Biochemist: The nanobody covers a patch of helices, strands and loops on a restriction endonuclease type IV Mrr domain-containing protein, possibly just one domain of it.

The target sequence: MENISLIKNSKRIKQSMDFTSVQNRAIHPSDIDGILEFDDKYLFIIEMKFFGTNIPTGQKLVLQRIIDAWQETKRIGAIFKVEHKFTDDNIDVPLNLCFVTKIYSNKKWTKIKPQPFVKYLNRVGKKHKIYKCKF

The starting nanobody, our first baseline: EVQLVESGGGLVQAGGSLRLSCAASGSISSSRAMRWYRQAPGKQRELVASIWSDGSTDYVDSVKGRFTISRDNAENTLYLQMNSLKPEDTAVYYCWDENLFLDLDDYWGQGTQVTVSS

Structural biologist: That surface mixes hydrophobic and charged side chains. The structures and the effects of each change are all computed by a prediction model, not measured. Numbering runs sequentially along each chain, with no antibody scheme.

Biochemist: Binder Trp52, in CDR2, packs against target Lys74. Does Trp52Phe improve predicted affinity?

Structural biologist: No, predicted affinity drops sharply, and the model cannot place the binder reliably. The smaller ring may offer the lysine too little surface.

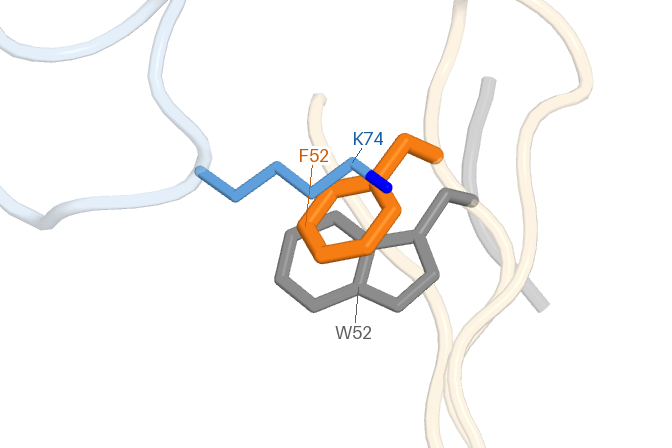
Trp52Phe beside target Lys74, with the old side chain gray, the new one orange and target residues blue. These views use one predicted model apiece and draw its polar contacts as dashes; the description keeps to bonds found in a majority of the models.

Biochemist: In CDR3, Leu102 touches target Phe80 and makes a backbone hydrogen bond to Tyr120. Does Leu102Tyr, together with Trp52Phe, leave binding intact?

Structural biologist: No, modelled binding is badly impaired, with no dependable pose. Trp52Phe does that alone, so we learn little about the tyrosine.

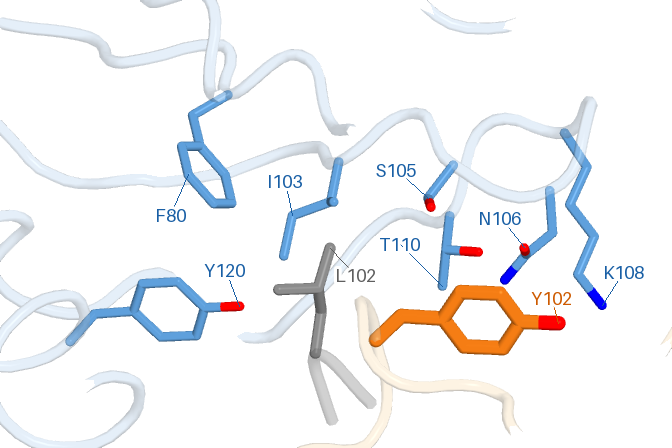
Leu102Tyr, laid onto the baseline pose, near target Phe80, Ile103 and Tyr120.

Biochemist: What does Trp52Gln with Leu100Trp do to binding? The tryptophan rests on target Lys74, while Leu100 in CDR3 only grazes Lys127.

Structural biologist: It greatly weakens predicted binding, leaving the placement uncertain. Losing Trp52 could be enough, though new bulk at 100 may contribute.

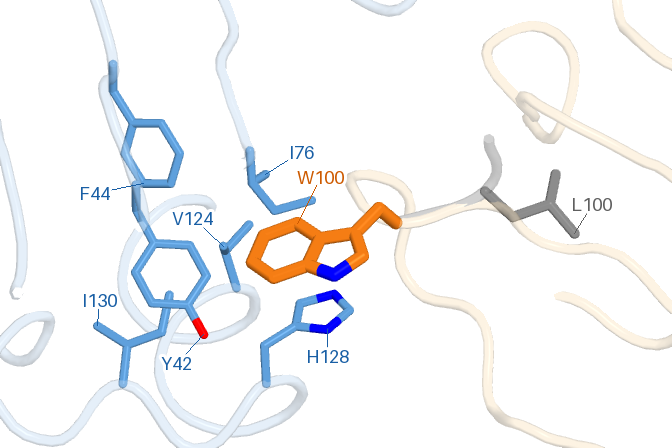
Leu100Trp with target Tyr42, Phe44, Val124 and His128.

Biochemist: Leu104 in CDR3 lies against target Tyr120, Arg123 and Val124. Does the Leu104Phe variant hold on as well as before?

Structural biologist: No, it is predicted to hold on far less well, and no convincing complex emerges. A rigid ring may fit that helix surface worse than leucine does.

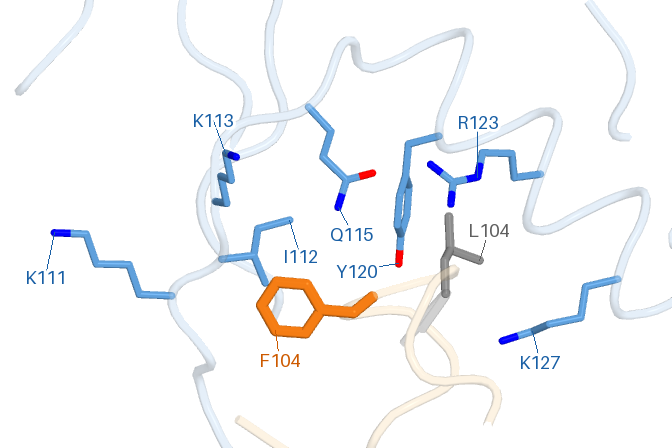
Leu104Phe near target Tyr120, Arg123 and Lys127.

Biochemist: Arg32 in CDR1 hydrogen-bonds to the backbone of target Gln71 and Arg75 and touches Asn106. Phe101 in CDR3 packs against target Tyr42, Ile76 and His128, with a backbone bond to the histidine. Which way does binding move for Arg32Tyr with Phe101Leu?

Structural biologist: Steeply downward in the prediction, with no trustworthy pose. Leucine may underfill the ring's site, but the two effects cannot be separated here.

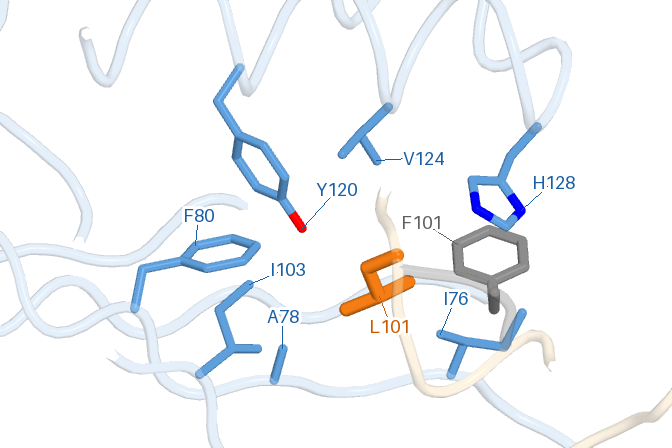
Phe101Leu among target Ile76, Phe80, Val124 and His128.

Biochemist: Ser53 in CDR2 has no consistent target contact. How does Ser53Arg affect recognition?

Structural biologist: Predicted recognition suffers, and the pose becomes uncertain. The contacts don't explain why.

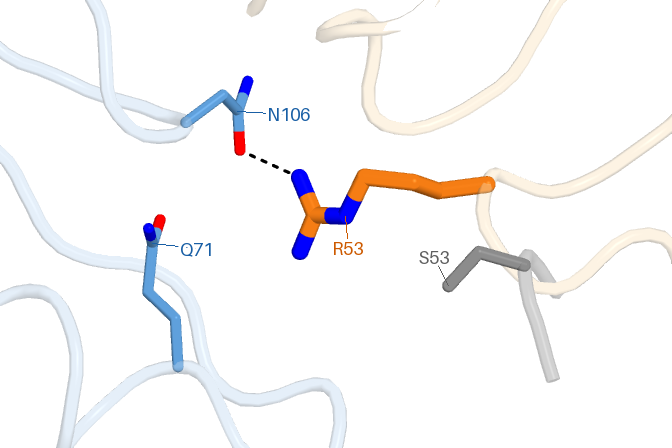
Ser53Arg near target Gln71 and Asn106.

Biochemist: Can you tell me whether Trp52Asn with Asn99Trp improves affinity? Trp52 covers target Lys74, and Asn99 in CDR3 touches target Asn106.

Structural biologist: No, computed affinity falls a long way, without a settled pose. Every variant lacking Trp52 fares this way, so the tryptophan at 99 need not be responsible.

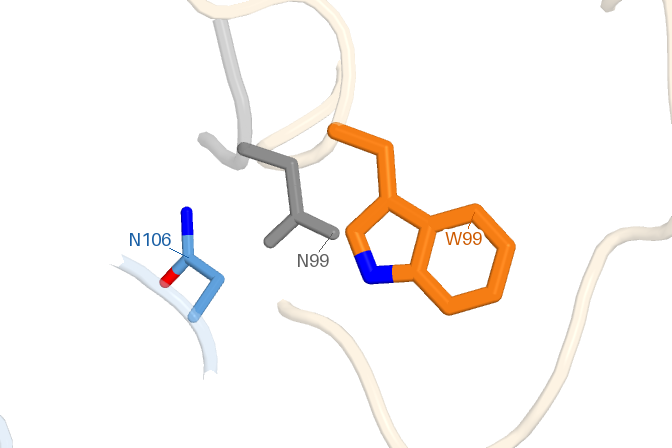
Asn99Trp, laid onto the baseline pose, beside target Asn106.

Biochemist: Back to Leu104, on target Tyr120, Arg123 and Val124. Does Leu104Glu leave binding intact?

Structural biologist: No, predicted binding is severely impaired and the binder has no clear position. Glutamate might seem to suit the nearby arginine, but this result and the phenylalanine's suggest that the spot needs both leucine's shape and its hydrophobicity.

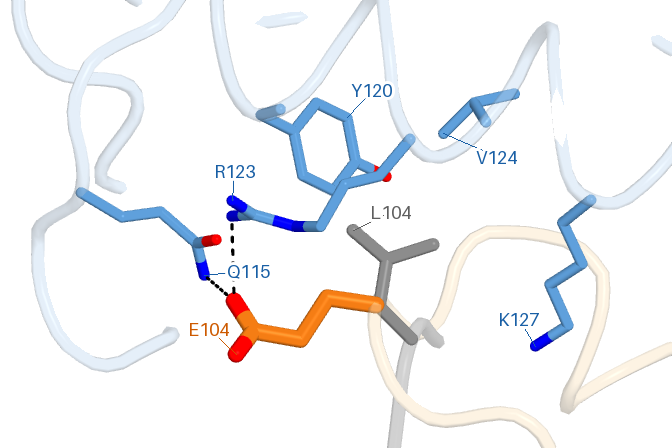
Leu104Glu near target Tyr120, Arg123, Val124 and Lys127.

Biochemist: What does Arg32Val do? That arginine reaches target Asn106 and the backbone of Gln71 and Arg75.

Structural biologist: It weakens modelled binding greatly, and no reliable arrangement appears. Valine is probably too short to bridge that stretch of the target.

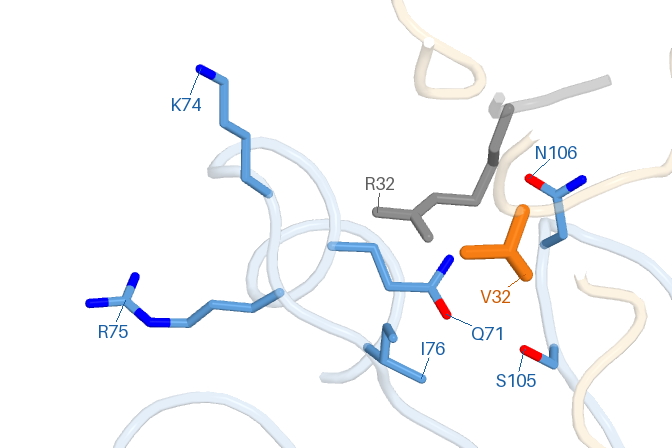
Arg32Val near target Gln71, Arg75 and Asn106.

Biochemist: Phe101 sits against target Tyr42, Ile76 and His128, and Leu102 against Phe80. With Phe101Gly and Leu102Glu, does the binder hold on as well?

Structural biologist: No, its predicted hold is much poorer and its placement doubtful. Removing a ring and putting charge on a hydrophobic patch could each be costly.

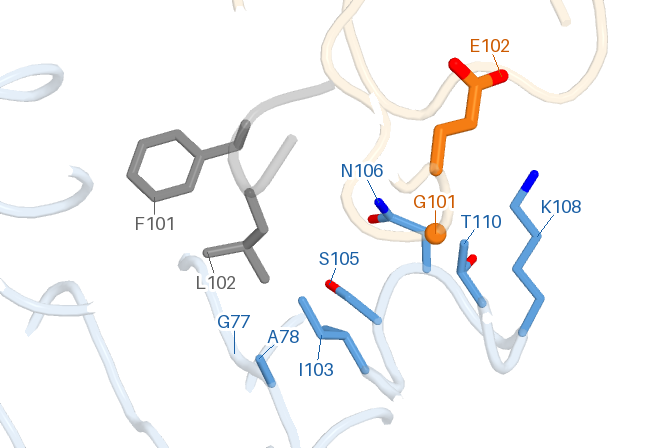
Phe101Gly and Leu102Glu, laid onto the baseline pose, near target Gly77, Ala78 and Ile103.

Biochemist: Arg32 bonds to the target backbone at Gln71 and Arg75, and both it and Asn99 touch target Asn106. In which direction does Arg32Tyr with Asn99Arg take binding?

Structural biologist: Upward: predicted binding improves, and this becomes the baseline. Tyr32 packs against target Gln71, Glu72, Asn106 and Lys107, while Arg99 keeps the contact with Asn106. Broad packing may outweigh the lost hydrogen bonds, though neither substitution can be credited alone. It also makes Phe101Leu the likelier problem in the earlier Arg32Tyr pair.

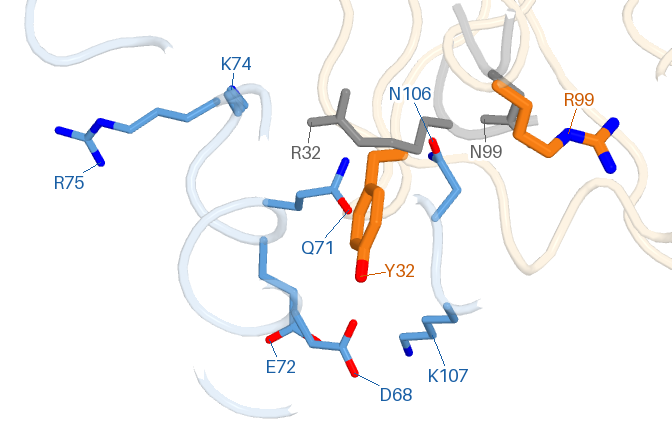
Arg32Tyr and Asn99Arg with target Gln71, Glu72, Asn106 and Lys107.

Biochemist: Tyr32 now has that packing, and Ser56 in CDR2 hydrogen-bonds to target Lys74. What is the effect of Tyr32Asn with Ser56Gly on recognition?

Structural biologist: Modelled recognition suffers heavily, with no credible pose. Asparagine, like valine, may be too short at 32, and glycine has no hydroxyl for the lysine. Either could matter.

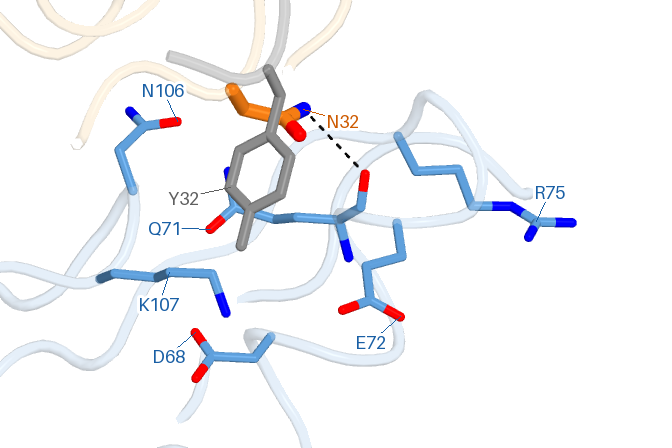
Tyr32Asn near target Gln71, Glu72, Asn106 and Lys107.

Biochemist: Does Tyr32Arg with Leu100Ala improve affinity? The tyrosine spans target Gln71, Glu72, Asn106 and Lys107, and the leucine just brushes Lys127.

Structural biologist: No, predicted affinity drops. Arg32 regains its bonds to the backbone of target Gln71 and Arg75, packs against Gln71 and hydrogen-bonds to Asn106. Ala100 makes a backbone bond to target Lys127, but binder Arg99 loses touch with Asn106. Tyrosine seems the better partner for Arg99, although the alanine clouds the comparison.

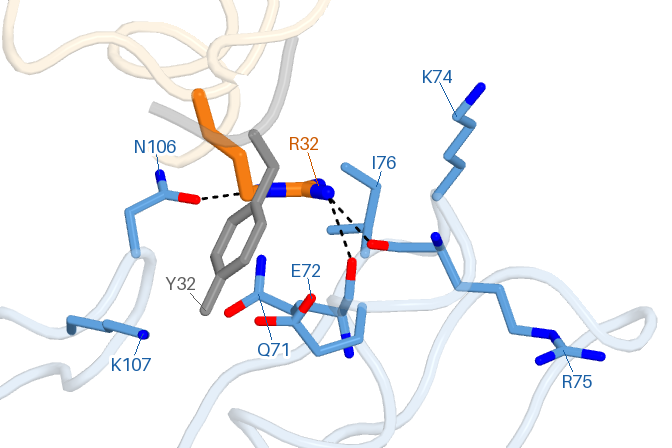
Tyr32Arg near target Gln71, Arg75 and Asn106.

Biochemist: Ser53 still has no steady partner. On the baseline with Tyr32 and Arg99, does Ser53Arg leave binding intact?

Structural biologist: Yes, and it improves predicted binding, so it joins the baseline. Arg53 forms a salt bridge with target Glu72 and packs against Lys107, despite their like charges. The same substitution hurt the starting design, so context matters. Perhaps Arg32 crowded or repelled a second arginine where Tyr32 does not.

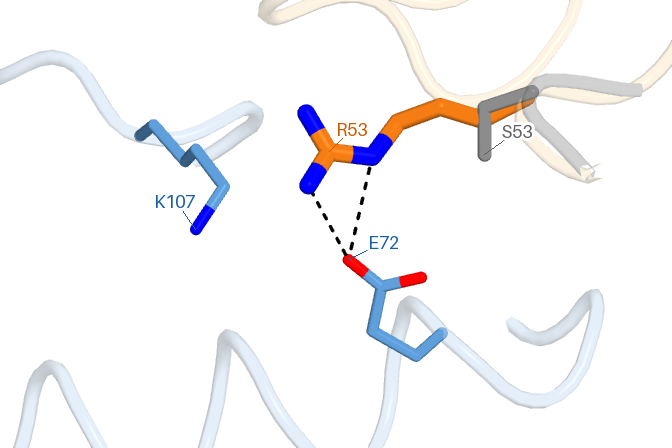
Ser53Arg with target Glu72 and Lys107.

Biochemist: Ser31 in CDR1 makes glancing contact with target Asn106, and Phe101 lies against Tyr42, Ile76 and His128. What does Ser31Asn with Phe101Gln do?

Structural biologist: It weakens computed binding drastically, and the pose is unresolved. I suspect the lost ring, as with leucine and glycine at 101, but each of those variants carries another substitution too.

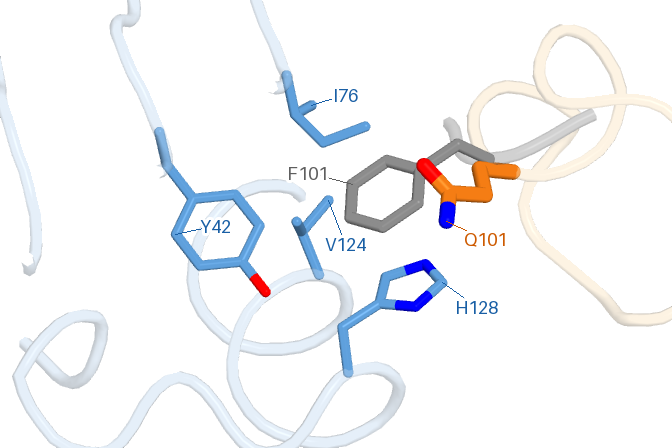
Phe101Gln, laid onto the baseline pose, near target Tyr42, Ile76 and His128.

Biochemist: Binder Asp106, in CDR3, forms a salt bridge with target Lys127. Does the Asp106Leu variant hold on as well?

Structural biologist: Yes, about as well in the prediction, and the baseline keeps its aspartate. Leu106 bonds to Lys127 through the backbone, while target Arg123 gains a backbone bond with binder Leu104 and a salt bridge with binder Asp105. These may offset the lost charge pair.

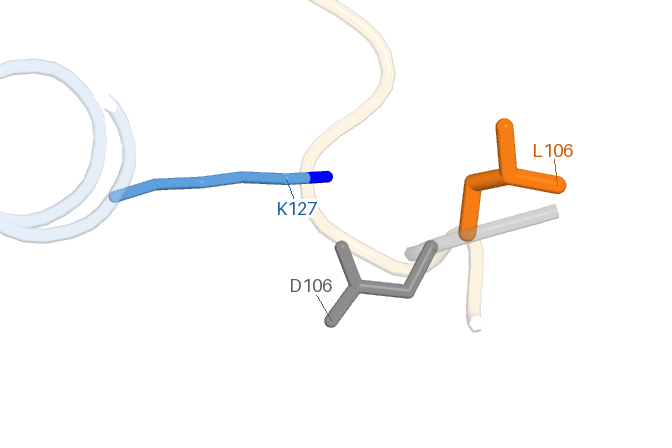
Asp106Leu beside target Lys127.

Biochemist: Leu102 currently touches target Phe80 and Val124, with its backbone bond to Tyr120. Binder Asp105 has no lasting contact. Which way does binding go with Leu102Phe and Asp105Ser?

Structural biologist: Strongly upward in the prediction, and both are carried forward. Phe102 keeps those contacts and adds target Phe44, Ile76, Gly77, Ala78, Ile103 and Ser105. The ring appears to fill a mostly hydrophobic pocket that leucine only partly occupies. The binder's new Ser105 finds no regular partner, so Phe102 is the likelier cause, though no variant isolates it.

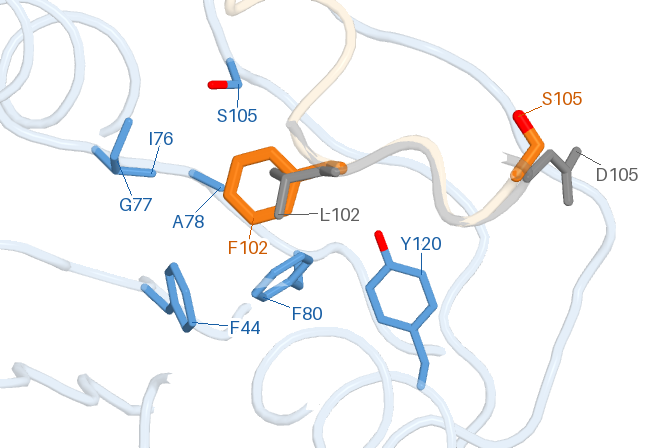
Leu102Phe and Asp105Ser, with target Phe44, Ile76, Phe80 and Tyr120.

Biochemist: Which design is best overall?

Structural biologist: That one, combining Arg32Tyr, Ser53Arg, Asn99Arg, Leu102Phe and Asp105Ser. Its interface is modelled with confidence, and its predicted binding is far better than the starting design's.

The final sequence: EVQLVESGGGLVQAGGSLRLSCAASGSISSSYAMRWYRQAPGKQRELVASIWRDGSTDYVDSVKGRFTISRDNAENTLYLQMNSLKPEDTAVYYCWDERLFFDLSDYWGQGTQVTVSS

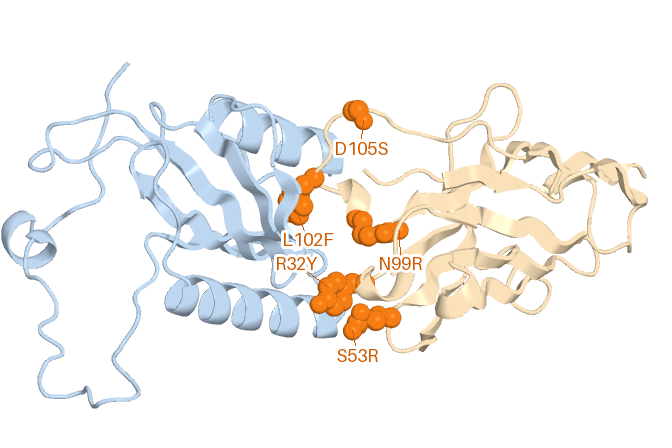
The final complex, with the target pale blue, the binder pale orange and side chains that differ from the start as orange spheres.

Biochemist: So what does this target want from a binder?

Structural biologist: The predictions favor a hydrophobic core supplied by CDR3. That means phenylalanine at 101 against target Tyr42, Ile76 and His128, phenylalanine at 102 in the pocket lined by Phe44 and Phe80, and leucine at 104 against Tyr120, Arg123 and Val124. The backbone of binder residues 101 to 103 adds hydrogen bonds to target His128, Tyr120 and Lys127.

Beside that core, they favor tryptophan at 52 on target Lys74, with binder Ser56 bonding to the same lysine. Tyrosine at 32 and arginine at 99 are favored as a pair around target Asn106, and with them in place, arginine at 53 can reach target Glu72.

They argue against replacing Trp52, shortening residue 32, or putting a ring or an acid at 104. Less directly, they warn against losing the ring at 101 or placing an acid at 102. The salt bridge from binder Asp106 looks dispensable, so fitting the hydrophobic sites appears to matter more than keeping every charge pair.